# Designing a nanobody against an ATP synthase subunit domain

The target is the ATP synthase F1 complex delta/epsilon subunit N-terminal domain-containing protein from a Patescibacteria bacterium.

Target sequence: MCKSIEDYFSFDMSDVKKQNIMLVIRKREKVLFDGEVKSFTSSNARGTFDVLYEHANFISIINKNCVIRKLDGGVSEIKIEEGIVRVHENKVTVYLGIMG

Starting nanobody, numbered sequentially along its chain: QVQLQESGGGLVQAGGSLRLSCAASGNTDIILVMGWYRQAPGKERELVASISSSGSTNYADSVKGRFTISRDNAKNTVYLQMNSLKPEDTAVYYCAAGPYVDYGGPNENEDLWDYWGQGTQVTVSS

Predicted complex (target, then binder):
Amino acid sequence: MCKSIEDYFSFDMSDVKKQNIMLVIRKREKVLFDGEVKSFTSSNARGTFDVLYEHANFISIINKNCVIRKLDGGVSEIKIEEGIVRVHENKVTVYLGIMG
Amino acid sequence: QVQLQESGGGLVQAGGSLRLSCAASGNTDIILVMGWYRQAPGKERELVASISSSGSTNYADSVKGRFTISRDNAKNTVYLQMNSLKPEDTAVYYCAAGPYVDYGGPNENEDLWDYWGQGTQVTVSS
Repeated sequence: MCKSIEDYFSFDMSDVKKQNIMLVIRKREKVLFDGEVKSFTSSNARGTFDVLYEHANFISIINKNCVIRKLDGGVSEIKIEEGIVRVHENKVTVYLGIMG
Repeated sequence: QVQLQESGGGLVQAGGSLRLSCAASGNTDIILVMGWYRQAPGKERELVASISSSGSTNYADSVKGRFTISRDNAKNTVYLQMNSLKPEDTAVYYCAAGPYVDYGGPNENEDLWDYWGQGTQVTVSS
């Protein structure tokens, strides 16, 4: 059947490129989330924005919430008052809760 | 600030039932999930059940079919109905609440829960 295709290309189909970002969410000294995700959504003064693979680099103050779309299709949400996001080369770092 | 007040713990014979309550007060607008942890002597705390503000529930395997978590959103109160109690359910039960919800599974990481009650003892005798 398709065994000859696998032999011809000599790579594991599990290596098919993932288009993911690395997300770390910190609150003071705690790490609330650390892992590969599909997308990160939050809001700033301009409104709601999404960060996906190969999003341009930026730093912003964020508010309202963070919505995380995980690799398995699961979704997480964090309500926030104010935070800072830094996006750099597919890494997203979020700092929350500097003042209570 | 959010404060959590548990009630309903006590002593019960195996096979019996108890209902725990946890009322949240203060700045409750930031709460997306509430739930119950328990800790038996010499053991780590474990998540027993959780319920999101939208009503999604999760249960530990050891309590499925016996325990039911529910929420009264108007009162910011959660309940844990514990039926068919066993001696191994003996533990201090802690109410917890926080702003983080995982819609695909339970919040087993204790750091995701910002607020904790003082705990209420549940003792199940043989």

All structures and binding changes here are computational predictions, not measurements.

## Trial 1

Problem: What does Y103E, in CDR3, do to binding of the starting design?

Solution: It greatly impairs predicted binding, and no reliable pose emerges. Binder Y103 pairs its backbone with target V75, packs against V75 and E77, and hydrogen-bonds to E77. Glutamate removes the ring and may also repel target E77. The starting design remains the current lead.

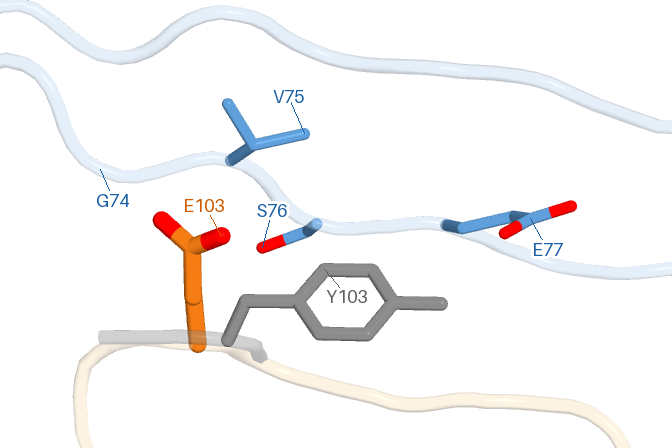
Y103E beside target V75, S76 and E77, with the old side chain gray, the new one orange and target residues blue. In every panel, a dashed line is a polar contact in that particular model; a bond that most other predictions lack is treated as absent in the text.

## Trial 2

Problem: How do I30Y (CDR1), S54D (CDR2) and D102N (CDR3) together affect binding strength?

Solution: Predicted binding strength increases. Binder I30 only grazes target K79, whereas the larger Y30 lies against K79, I80 and E81. Binder position 102 trades a salt bridge with target K70 for hydrogen bonds to K70 and S76. Position 54 makes no lasting contact either way. The added packing may help, but no change is tested alone. All three enter the current lead.

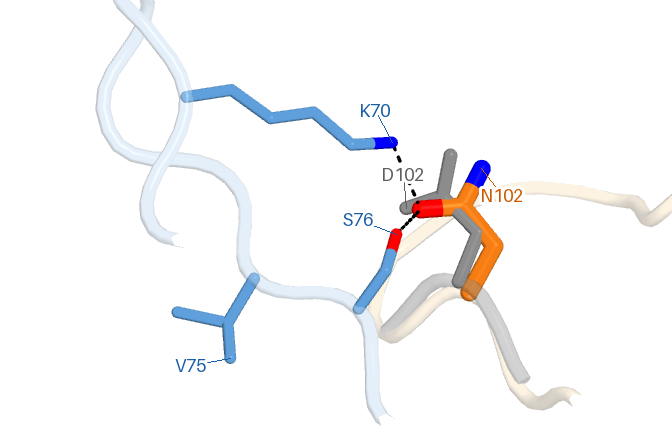
D102N with target K70, V75 and S76.

## Trial 3

Problem: Does Y103M make the binder less effective?

Solution: Yes, it is predicted to be far less effective, and its placement is uncertain. Methionine is hydrophobic but lacks tyrosine's flat ring and hydroxyl, suggesting that hydrophobicity alone is insufficient against target V75 and E77. Y103 stays.

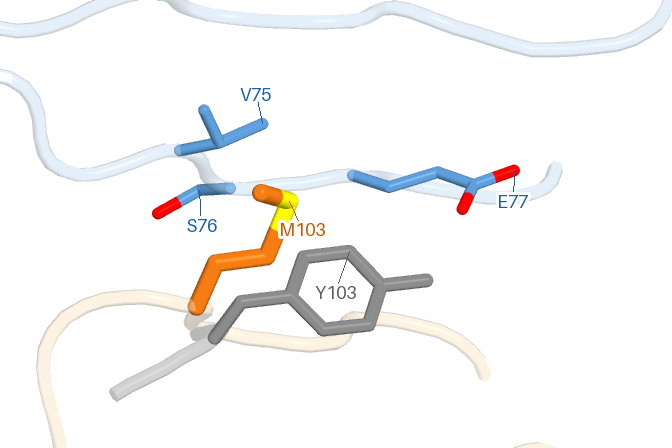
Y103M laid onto the earlier pose, with target V75, S76 and E77.

## Trial 4

Problem: What does Y103N do to binding?

Solution: It sharply impairs modelled binding, leaving no dependable pose. Asparagine can form hydrogen bonds but is probably too short to replace tyrosine's packing on target V75 and E77. It is neutral, so charge repulsion cannot explain every loss at this position. Y103 is retained.

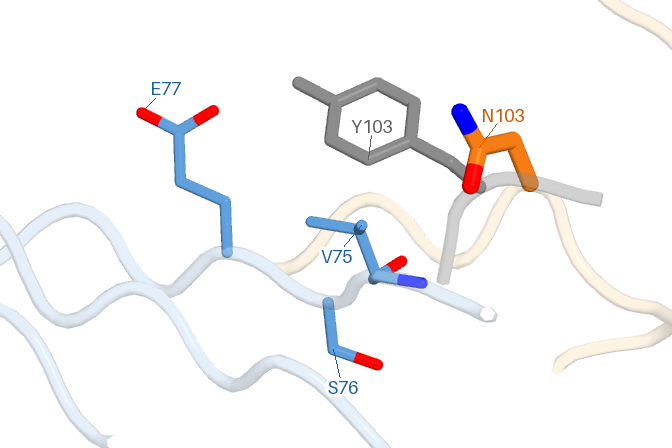
Y103N laid onto the earlier pose, near target V75, S76 and E77.

## Trial 5

Problem: What impact does N109F, in CDR3, have on binding strength?

Solution: Computed binding strength falls steeply. Binder N109 has no stable target contact, while F109 packs against target L32, F33 and S76. However, binder D29 loses its backbone hydrogen bond to target K79, so fitting the ring may disturb the interface elsewhere. The change is dropped.

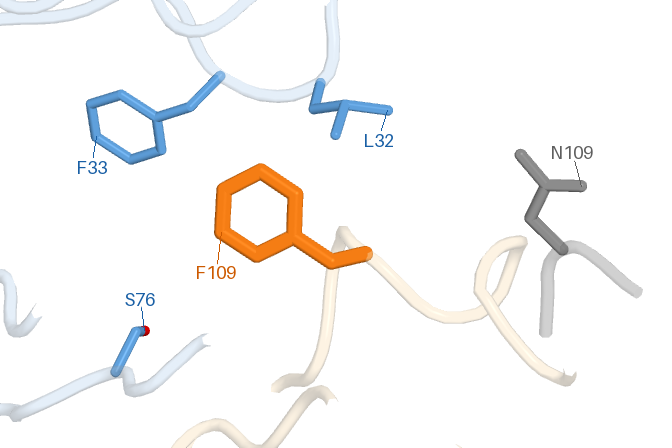
N109F with target L32, F33 and S76, the old binder laid onto the new pose.

## Trial 6

Problem: Does D29T, in CDR1, make the binder less effective?

Solution: No, it is predicted to be about equally effective. Both residues hydrogen-bond to target K79 through their backbone, which probably explains why the side chain matters little. The current lead keeps D29.

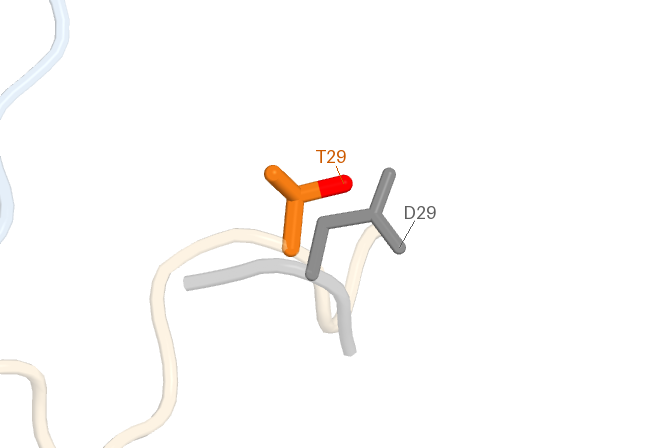
D29T, with no target residue close enough to draw.

## Trial 7

Problem: What does Y30R do to binding?

Solution: It severely impairs predicted binding, and the pose becomes unclear. Binder Y30 rests on target K79, I80 and E81. Arginine could in principle pair with E81, but it likely packs less well and puts a positive charge near K79. Y30 stays.

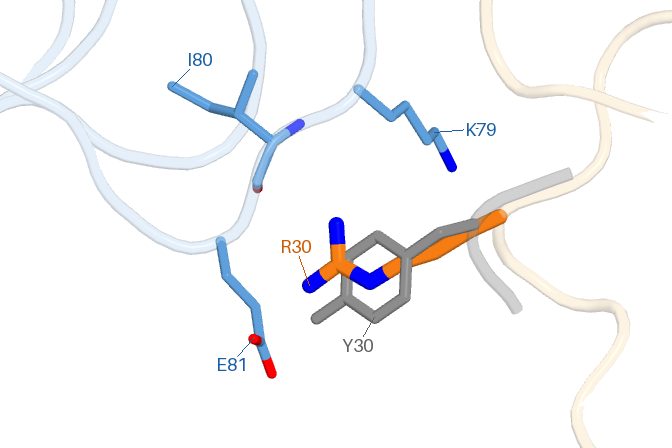
Y30R with target K79, I80 and E81.

## Trial 8

Problem: How do L32W (CDR1), D111T and L112W (both CDR3) affect binding strength?

Solution: Expected binding strength drops greatly, with no trustworthy pose. In the current lead, binder L32 packs on target E77 and K79, binder D111 on target K30, and binder L112 on target L32. Two tryptophans may crowd these sites, though the changes cannot be judged separately. None is kept.

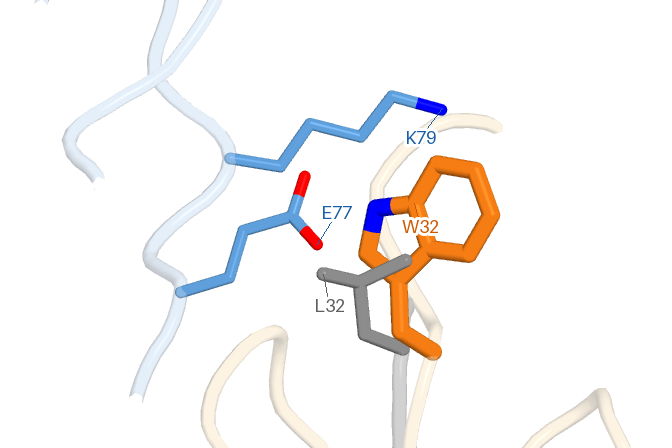
L32W laid onto the earlier pose, with target E77 and K79.

## Trial 9

Problem: Does P99S, in CDR3, make the binder less effective?

Solution: No, it is predicted to be more effective. Serine retains proline's backbone pairing and packing with target K79, and adds a hydrogen bond to that residue's backbone. Binder Y100 also gains packing on target L32. A small polar residue, free of proline's ring constraint, seems to suit this strand edge. S99 joins the current lead.

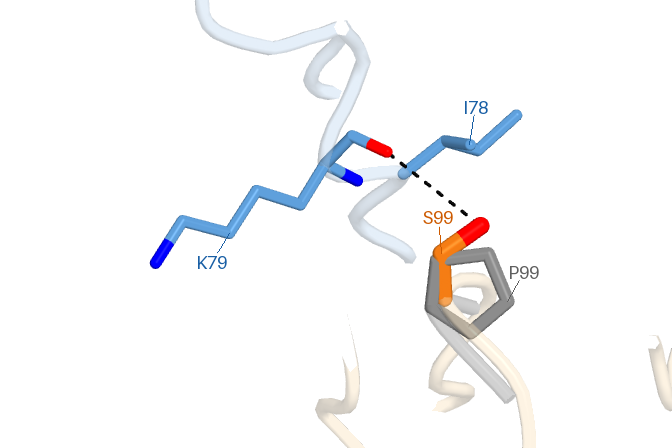
P99S with target I78 and K79.

## Trial 10

Problem: What does D29G do to binding?

Solution: It leaves modelled binding essentially unchanged. The backbone hydrogen bond to target K79 survives even without a side chain, consistent with the threonine result. D29 remains.

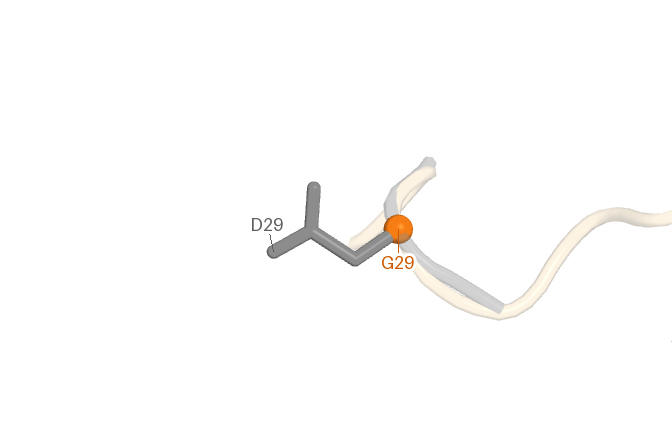
D29G, with no target residue near enough to show.

## Trial 11

Problem: What impact do Y100F, D111L and L112I, all in CDR3, have on binding strength?

Solution: Predicted binding strength decreases sharply, and the binder cannot be placed reliably. Binder Y100 packs on target L32, S76 and I78 and hydrogen-bonds to S76, and phenylalanine lacks its hydroxyl. The other changes remove a negative charge beside target K30 and reshape the side chain touching target L32. Any could contribute, and all are discarded.

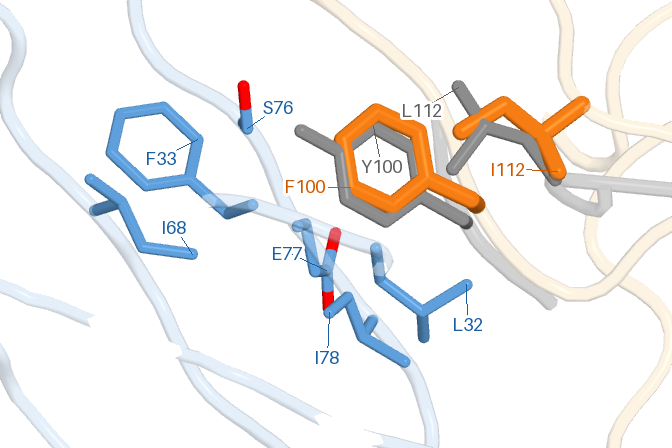
Y100F and L112I with target L32, F33, S76 and I78.

## Trial 12

Problem: Do Y30R, Y100F and N102P make the binder less effective?

Solution: Yes, far less effective in the prediction, with an unresolved pose. Y30R is already damaging alone, so this says little about the other two. Phenylalanine lacks the hydroxyl available to target S76, and proline lacks the amide with which binder N102 can bond to target K70. The current lead stands.

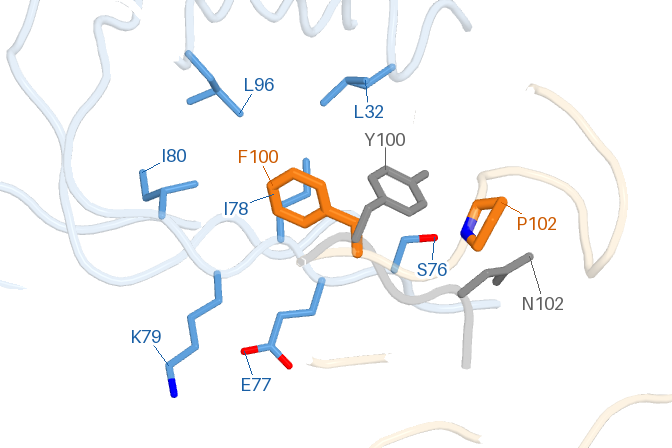
Y100F and N102P laid onto the earlier pose, with target L32, S76 and I78.

## Trial 13

Problem: What does Y100Q do to binding?

Solution: It greatly impairs computed binding. Glutamine still touches target I78 but loses the packing on target L32 and S76 and the hydrogen bond to S76. Binder D29 also loses its bond to target K79, while binder S99 and D111 stop packing on target K79 and K30, respectively. The tyrosine appears to steady the wider interface, and it stays.

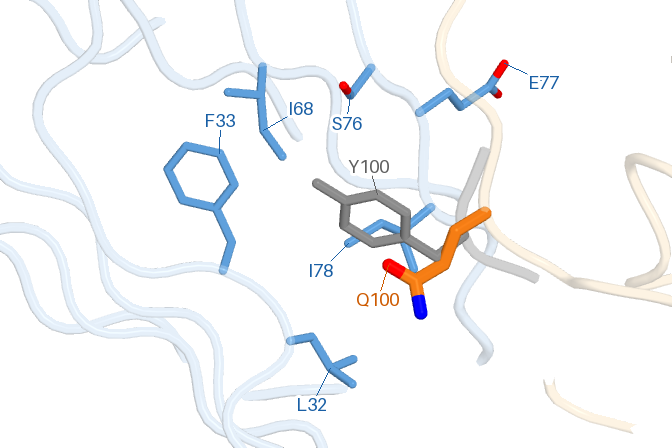
Y100Q with target L32, F33, S76 and I78.

## Trial 14

Problem: How do S99M, N102F and G104P, all in CDR3, affect binding strength?

Solution: Predicted binding strength falls a long way, and the binder shifts position. Binder position 99 loses its hydrogen bonds to target K79. Binder F102 packs on target L32 and I78 instead of bonding to K70, and P104 only brushes target V75 and S76. Binder D29 and Y30 lose their hold on target K79, although new contacts appear, including a salt bridge to it from binder D54. These apparently cannot replace the original arrangement. No single change can be blamed, and none is kept.

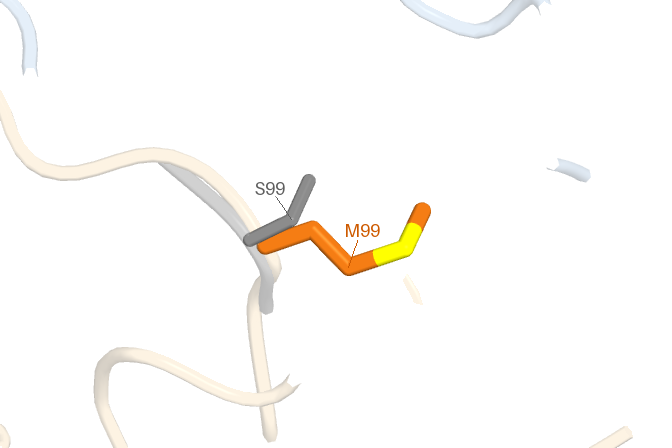
S99M, the old binder laid onto the new pose, with no target residue close enough to draw.

## Trial 15

Problem: Does Y103W make the binder less effective?

Solution: Yes, it is expected to be much less effective. Tryptophan keeps the backbone pairing with target V75, the packing on V75 and E77 and the hydrogen bond to E77, and even adds packing on S76. The contacts do not explain the loss. With the other replacements, it suggests a need for tyrosine's particular shape, so Y103 stays.

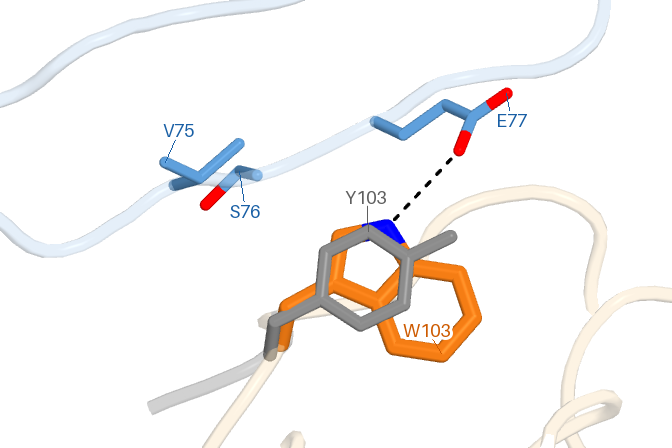
Y103W with target V75, S76 and E77.

## Trial 16

Problem: What does G104S do to binding?

Solution: It enhances predicted binding. Binder G104 has no persistent contact, whereas serine hydrogen-bonds to the backbone of target V75. Binder E108 also gains a salt bridge with target K70. These polar links seem to outweigh the packing lost by binder S99, Y100 and D111 on target K79, L32 and K30, respectively. S104 enters the current lead.

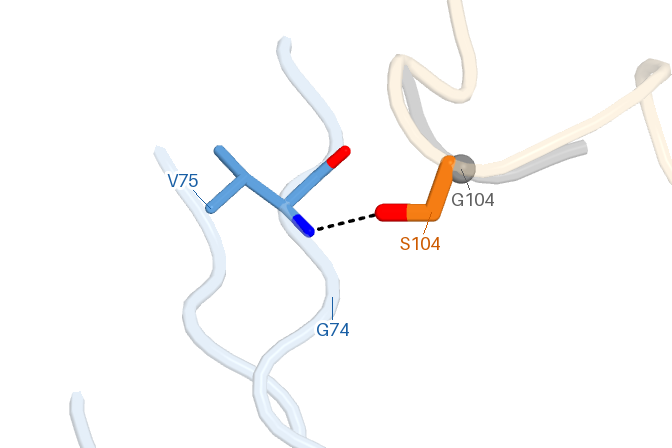
G104S with target G74 and V75.

## Trial 17

Problem: What impact does S99N have on binding strength?

Solution: Modelled binding strength is about the same. In the current lead, binder S99 holds target K79 only through backbone pairing, which asparagine preserves. Binder L32 gains packing on target I78 without evident benefit. S99 is retained.

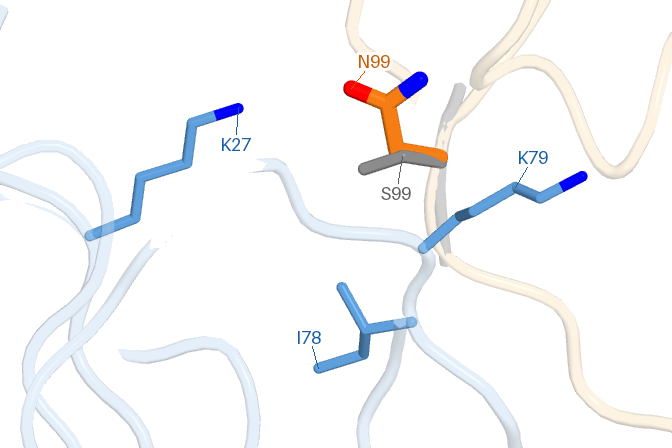
S99N with target K27, I78 and K79.

## What this target wants from a binder

The best design comes from trial 16 and carries I30Y, S54D, P99S, D102N and G104S. It is predicted to bind far better than the starting design, with a confidently modelled interface.

Final sequence: QVQLQESGGGLVQAGGSLRLSCAASGNTDYILVMGWYRQAPGKERELVASISSDGSTNYADSVKGRFTISRDNAKNTVYLQMNSLKPEDTAVYYCAAGSYVNYSGPNENEDLWDYWGQGTQVTVSS

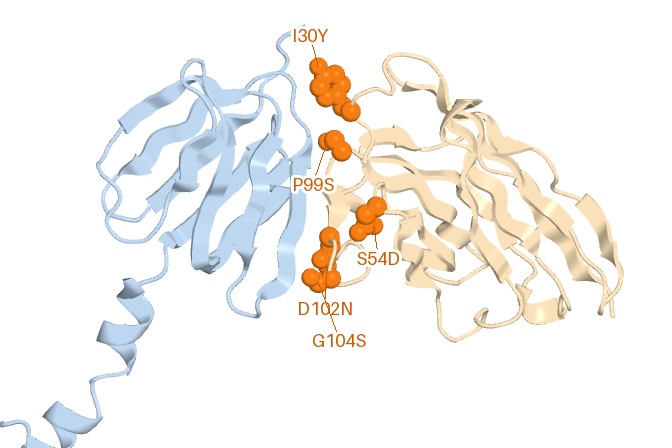
The final complex, with the target pale blue, the binder pale orange and the changed side chains as orange spheres.

The predictions favor a CDR3 running along the target's strand, with binder S99, V101 and Y103 pairing backbones with target K79, E77 and V75. They favor tyrosine at three binder positions: 100 against target S76 and I78, 103 against V75 and E77, and 30 against K79, I80 and E81. Small polar side chains suit the ends of the paired stretch, with serine or asparagine at 99 and serine at 104. Binder position 29 works through its backbone and tolerates aspartate, threonine or glycine.

Around this core, binder N102 and E108 engage target K70, D114 forms a salt bridge with target K27, and D111 makes a backbone hydrogen bond to target K30. Binder L32 packs on target E77 and K79, and binder L112 on target L32. The individual importance of these supporting residues is untested.

The predictions disfavor replacing the three tyrosines, even with tryptophan at 103, and placing phenylalanine at binder position 109. Extra hydrophobic contact alone does not earn a better prediction, and the favored changes all preserve the backbone pairing.